Scientist: The starting design is a 65-residue helical minibinder against a bacterial DUF1795 domain-containing protein.

The target is: MEWVRISFGTFSLKTTREWQFFPIERFILARPDTRVGLLKISPAENSPQLSPSADDLFRSMEKLIAATPLSAPFDVRKPQSNDPLFGAASYKIHSNQQDFFTRAWFLSRDRHITFATYGCPWATYQTDAAQREIYQCEQMVLSIRHEAS

The binder is: SGYKKAAEELADEIIELFKVAYKVTDTNELQILIDMIESAKNEKEYEKVKKMYDKLYDEVMKKLQ

Modelled complex:
Amino acid sequence: MEWVRISFGTFSLKTTREWQFFPIERFILARPDTRVGLLKISPAENSPQLSPSADDLFRSMEKLIAATPLSAPFDVRKPQSNDPLFGAASYKIHSNQQDFFTRAWFLSRDRHITFATYGCPWATYQTDAAQREIYQCEQMVLSIRHEAS
Amino acid sequence: SGYKKAAEELADEIIELFKVAYKVTDTNELQILIDMIESAKNEKEYEKVKKMYDKLYDEVMKKLQ
């Protein structure tokens, strides 16, 4: 499947035709054809003069998941550079007597900070379809660009 | 089973609700509802999510008046 760049104003990312996007004023939802999980992309408020640490961004990611209890993170991807500052972690969350998988990302690039979360039922996250969705989500998030104003 | 088609339709309805609800509610609640409906294993679990959705829908529509 071919990867192409799509735009929402000054925000852009690479994706495939397998993903349908629903831009909403404060965030973008993306839903794959396989319908195992859902991606939510949340462009954060930006101050060009603030430079949060990777630890700050990991903590902010955990707040956005809004789950209690929140498992210890697993499959952690630590940033390998300061620009872009890109990290990820996966979590098991428990809500309403059910278990869910979430993988969250942060990206600091182009003087913008973006958070994204993928979620699906815990029982399904290790299926081939879910793993393909998660891989595609990570590639989509890493490709995010903001045009300079 | 008829509940599976209804569950797919409910997931679509929850996504449509995001388009207006972001103004008046925490969208994490809507994301959780989608996760719950995707994990529903029987008609009782579907009905639980449907009731949660209907209550949230009514709350959102009241706030938008």
């Amino acid at each position: 499947m071919e990867w192409v760049r799509i735009s929402f104003g000054t925000f852009s990312l690479k994706t495939t035709r397998e993903w349908q996007f629903f831009p909403i004023e404060r965030f973008i939802l993306a839903r794959p054809d396989t319908r195992v999980g859902l991606l939510k992309i949340s462009p954060a408020e930006n101050s060009p003069q603030l430079s949060p640490s990777a630890d700050d961004l990991f903590r902010s990611m955990e707040k956005l998941i809004a789950a209690t209890p929140l498992s210890a993170p697993f499959d952690v991807r630590k940033p390998q550079s300061n620009d872009p500052l890109f990290g990820a972690a996966s979590y098991k969350i428990h809500s309403n007597q059910q278990d869910f998988f979430t993988r969250a990302w942060f990206l600091s690039r182009d003087r913008h900070i973006t958070f994204a979360t993928y979620g699906c039922p815990w029982a399904t996250y290790q299926t081939d379809a879910a793993q393909r969705e998660i891989y595609q989500c990570e590639q989509m998030v890493l490709s995010i660009r903001h045009e300079a104003s | 089973s008829g509940y599976k088609k209804a569950a797919e339709e409910l997931a679509d309805e929850i996504i449509e609700l995001f388009k207006v609800a972001y103004k008046v509610t925490d969208t994490n609640e809507l994301q959780i509802l989608i996760d719950m409906i995707e994990s529903a294993k029987n008609e009782k679990e579907y009905e639980k999510v449907k009731k949660m959705y209907d209550k949230l829908y009514d709350e959102v529509m009241k706030k938008l008046q």

How does it sit?

Colleague: All structures and binding outcomes here are computed, not measured. On binder helix 1, I15, F18 and Y22 cover target residues between F22 and R31, while D12 forms salt bridges with target R31 and R35. Binder T27 and N28 hydrogen-bond to target K40, and helix 2 continues across target L38, N96, Q98, F100 and P121.

Scientist: The first design changes F to I at position 18, E to L at position 29 and D to L at position 35. How does it fare?

Colleague: It is predicted to strengthen binding greatly and becomes the running best. Binder D35 meets only target F100, whereas L35 also reaches G37, G119 and C120, a largely nonpolar patch that probably suits leucine better than a charge. Binder I18 keeps the same partners, and the binder's L29 only grazes target N96. The hydrogen bonds to target K40 disappear. No single mutation can take the credit.

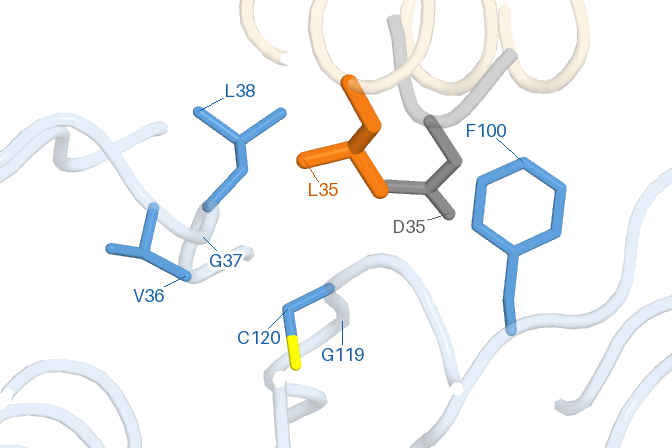
D to L at position 35 is shown near target G37, F100, G119 and C120, with the old side chain gray, the new one orange and target residues blue. Each close-up shows one of several predicted models, with close polar atoms joined by dashes; the text counts only contacts that most of the models share.

Scientist: What about I to A at position 15, in helix 1?

Colleague: The calculation strongly disfavors it. Binder I15 rests against target F22 and R31, and with alanine no reliable bound arrangement emerges. A methyl group is probably too small to cover that surface.

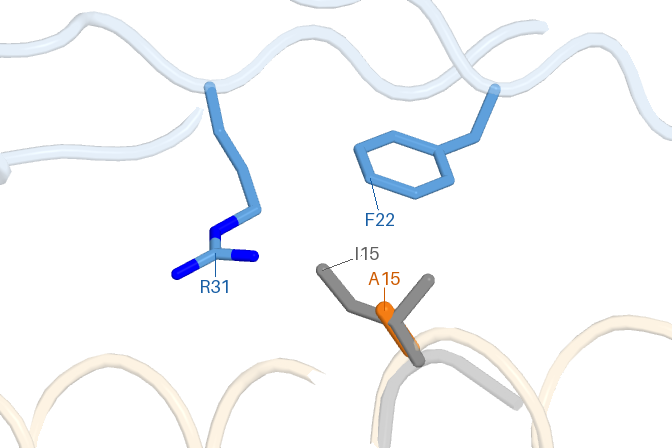
I to A at position 15 is shown with target F22 and R31.

Scientist: And S to H at position 39, in helix 2?

Colleague: That is predicted to improve binding, so it joins the running best. Serine only brushes target Q98 and P121. Histidine lies against target V36 and P121 and hydrogen-bonds to the V36 backbone, suggesting that its polar ring spans a gap serine cannot.

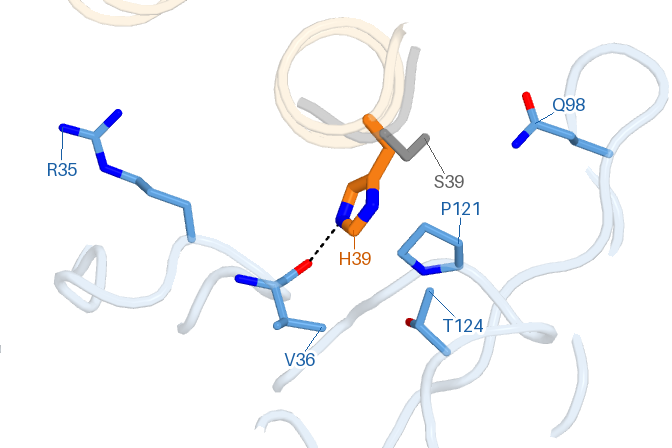
S to H at position 39 is shown with target V36, Q98 and P121.

Scientist: What does N to Q at position 28, early in helix 2, do?

Colleague: Binding is predicted to weaken sharply. Asparagine lightly touches target K40, L64 and I65, while glutamine skims target E25 and F27, and the binder sits differently. The extra methylene may not fit the original arrangement, though such faint contacts hardly explain so large an effect.

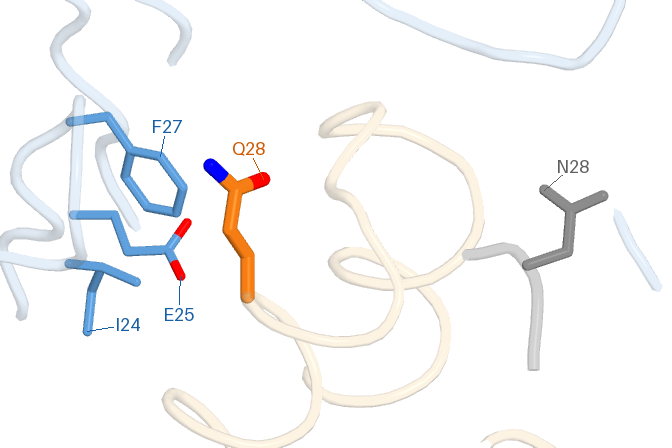
N to Q at position 28 is shown near target I24, E25 and F27, with the old binder overlaid on the new pose.

Scientist: Next come D to K at position 12, Q to W at position 31 and H to D at position 39.

Colleague: Together they are heavily disfavored by the calculation, which finds no dependable placement. In the running best, binder D12 pairs with target R31, binder Q31 lies on target L29 and L38, and binder H39 bonds to the target backbone. Lysine could repel that arginine, but the three effects cannot be separated.

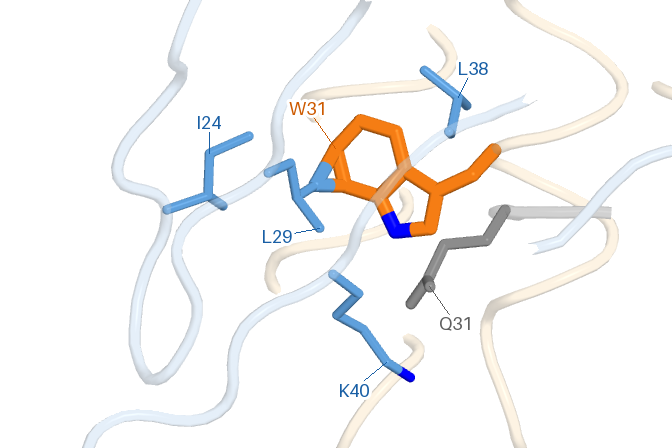
Q to W at position 31 is shown with target I24, L29, L38 and K40.

Scientist: How about I to R at position 15, K to E at position 19 and E to H at position 38?

Colleague: This design is predicted to impair binding severely. Binder R15 still meets target F22 but brings a positive charge close to target R31. Binder H38 touches target R31 and R35 without glutamate's salt bridges, and binder E19 settles against target I24. A poorer charge match around the arginines is a plausible cause.

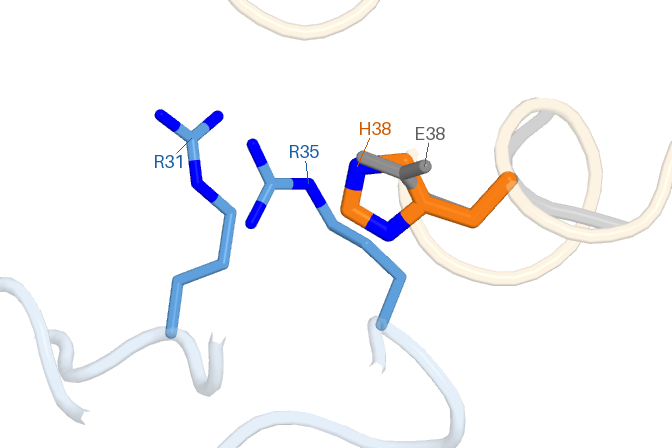
E to H at position 38 is shown with target R31 and R35.

Scientist: And Q to K at position 31, in helix 2?

Colleague: It is predicted to weaken binding greatly. Lysine keeps target L38 and gains hydrogen bonds to target T117, but leaves target L29. Those bonds may not repay the cost of pulling a charge out of water beside leucines.

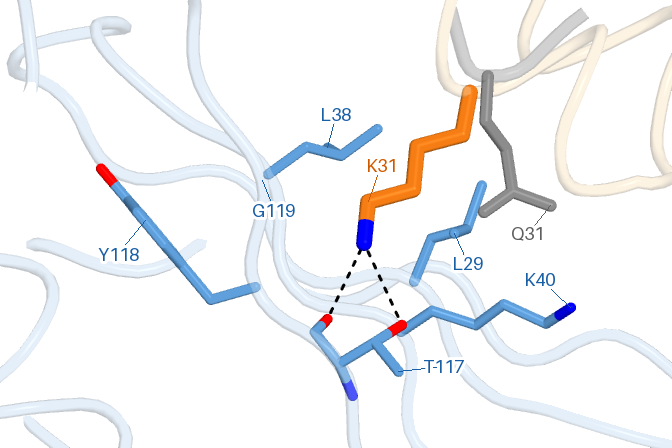
Q to K at position 31 is shown with target L29, L38, K40 and T117.

Scientist: What happens with Q to Y at position 31, L to N at position 35 and H to N at position 39?

Colleague: The calculation disfavors this by a wide margin and yields no convincing complex. Three contact residues along helix 2 change at once. Asparagine may be too polar for the patch around target F100, but any of the mutations could contribute.

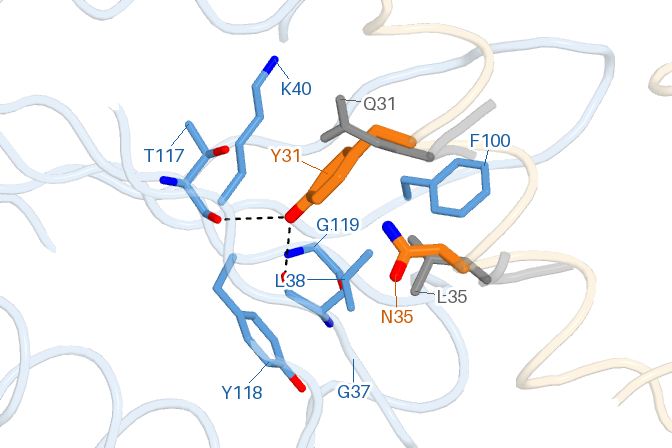
L to N at position 35 and Q to Y at position 31 are shown with target G37, L38, F100 and G119.

Scientist: What about L to Y at position 35 alone?

Colleague: Predicted binding is much weaker. Tyrosine retains target F100, G119 and C120 and adds L38 and P121, but loses G37. Nearby, binder I32 and I34 lose contact with target S95 and L38, respectively. The larger ring may disturb how helix 2 sits.

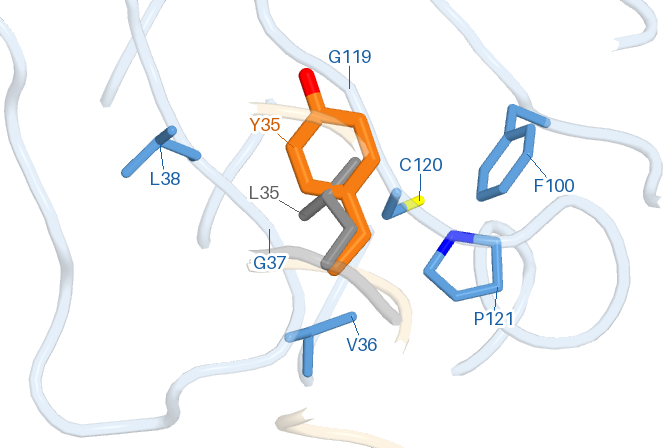
L to Y at position 35 is shown with target G37, L38, F100 and P121.

Scientist: Then take L to S at position 29, I to P at position 32 and L to F at position 35.

Colleague: These are predicted to impair binding greatly. Binder S29 still only grazes target N96, binder P32 keeps target F100 but loses S95, and binder F35 adds target L38 and P121. Proline tends to distort helices, and phenylalanine may crowd the site, though neither effect is isolated.

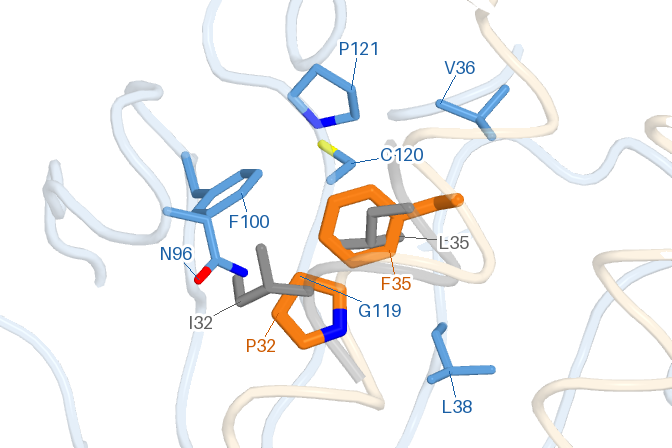
L to F at position 35 and I to P at position 32 are shown with target L38, N96, F100 and P121.

Scientist: How does E to W at position 38, in helix 2, fare?

Colleague: It is favored by the calculation and enters the running best. Tryptophan gives up glutamate's salt bridges to target R31 and R35, but lies against both and reaches target L38. A broad aromatic ring can stack with arginine, which may explain the gain. Elsewhere, binder E8 now pairs with target R35, and binder N28 hydrogen-bonds to the backbone of target I65.

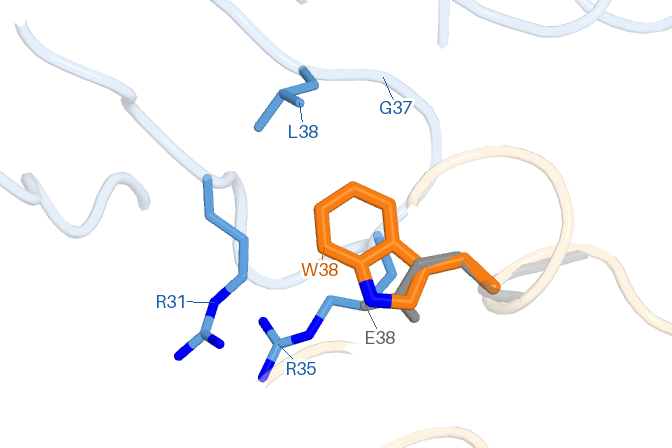
E to W at position 38 is shown with target R31, R35 and L38.

Scientist: In helix 3, what about M to N at position 52?

Colleague: Predicted binding is about the same, so methionine stays. It rests on target N96, which asparagine scarcely reaches, suggesting that this contact contributes little.

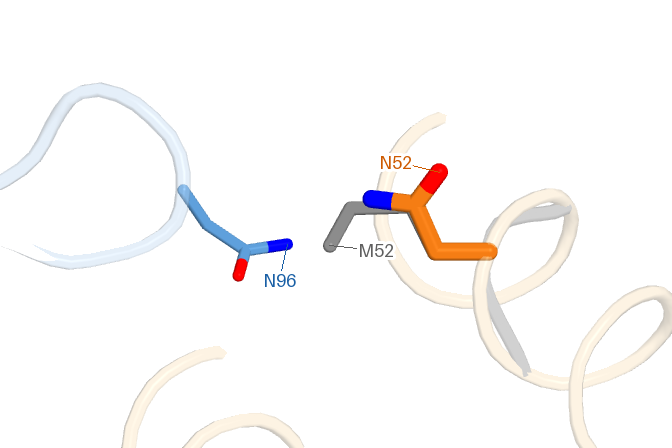
M to N at position 52 is shown with target N96.

Scientist: And K to Q at position 48, in the same helix?

Colleague: The calculation is essentially indifferent, and the running best stands. Lysine only brushes target N96 and glutamine has no lasting partner, so there seems little to lose.

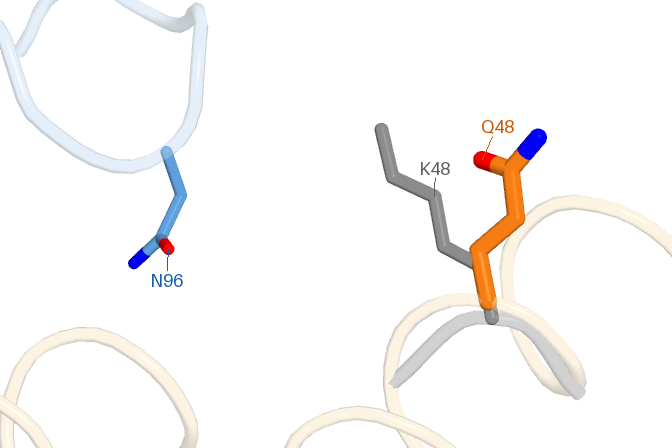
K to Q at position 48 is shown with target N96.

Scientist: What does Y to P at position 22, in helix 1, do?

Colleague: It is predicted to weaken binding. Tyrosine spreads over target I24, E25 and R26, where a strand runs into a loop, while proline meets only I24. Both reduced coverage and strain in the helix could matter.

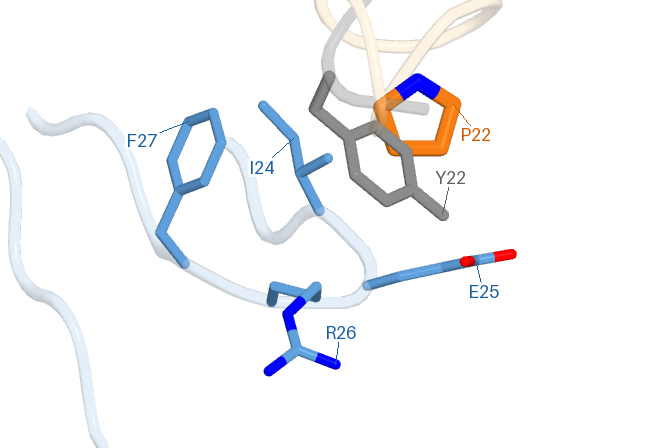
Y to P at position 22 is shown with target I24, E25, R26 and F27.

Scientist: What about Q to W at position 31 on its own?

Colleague: The calculation disfavors it. Tryptophan keeps target L29 and L38 and adds L39 and K40, but binder H39 loses a hydrogen bond that it makes in the running best, to the backbone of target R35. The bulk may nudge helix 2 out of position.

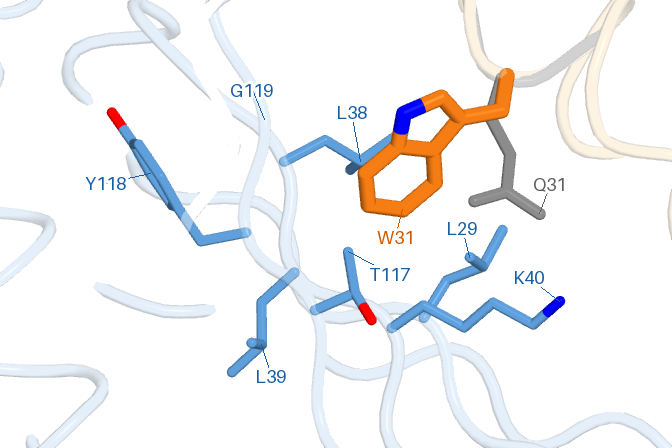
Q to W at position 31 is shown with target L29, L38, L39 and K40.

Scientist: And H to M at position 39?

Colleague: This mutation is predicted to impair binding. Methionine still touches target P121, but cannot replace histidine's hydrogen bonds to the backbone of target R35 and V36. Length alone appears insufficient here.

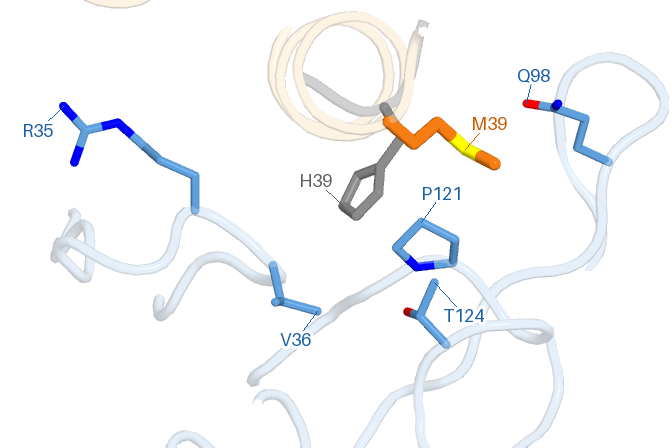
H to M at position 39 is shown with target R35, V36 and P121.

Scientist: Which design is best overall?

Colleague: It combines F to I at position 18, E to L at position 29, D to L at position 35, E to W at position 38 and S to H at position 39. It is predicted to bind much more strongly than the start, with a confidently modelled interface.

Its sequence is: SGYKKAAEELADEIIELIKVAYKVTDTNLLQILILMIWHAKNEKEYEKVKKMYDKLYDEVMKKLQ

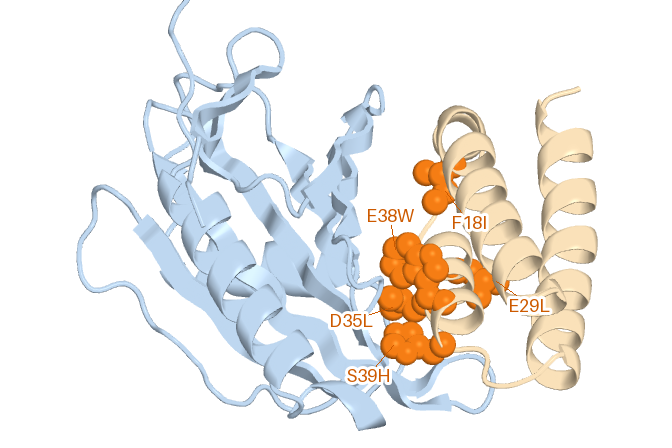
The final complex shows the target in pale blue and the binder in pale orange, with side chains that differ from the start as orange spheres.

Scientist: So what does this target want from a binder?

Colleague: On helix 2, the predictions favor leucine at position 35 against target G37, F100, G119 and C120, tryptophan at 38 against the target's arginines, and histidine at 39 bonding to its backbone. They also favor keeping the neutral amides of binder N28 and Q31. On helix 1, they favor hydrophobic I15 over target F22 and aromatic Y22 over target I24 to R26. The best design also covers target F27 and L29 with binder I18, and pairs binder E8 and D12 with the arginines. Binder positions 48 and 52 seem tolerant.

The predictions argue against shrinking position 15, lengthening 28, placing lysine at 31, adding aromatic bulk at 31 or 35, and putting proline in the contacting helices. Positive charge near target R31 also looks unfavorable, though that rests only on designs with several mutations.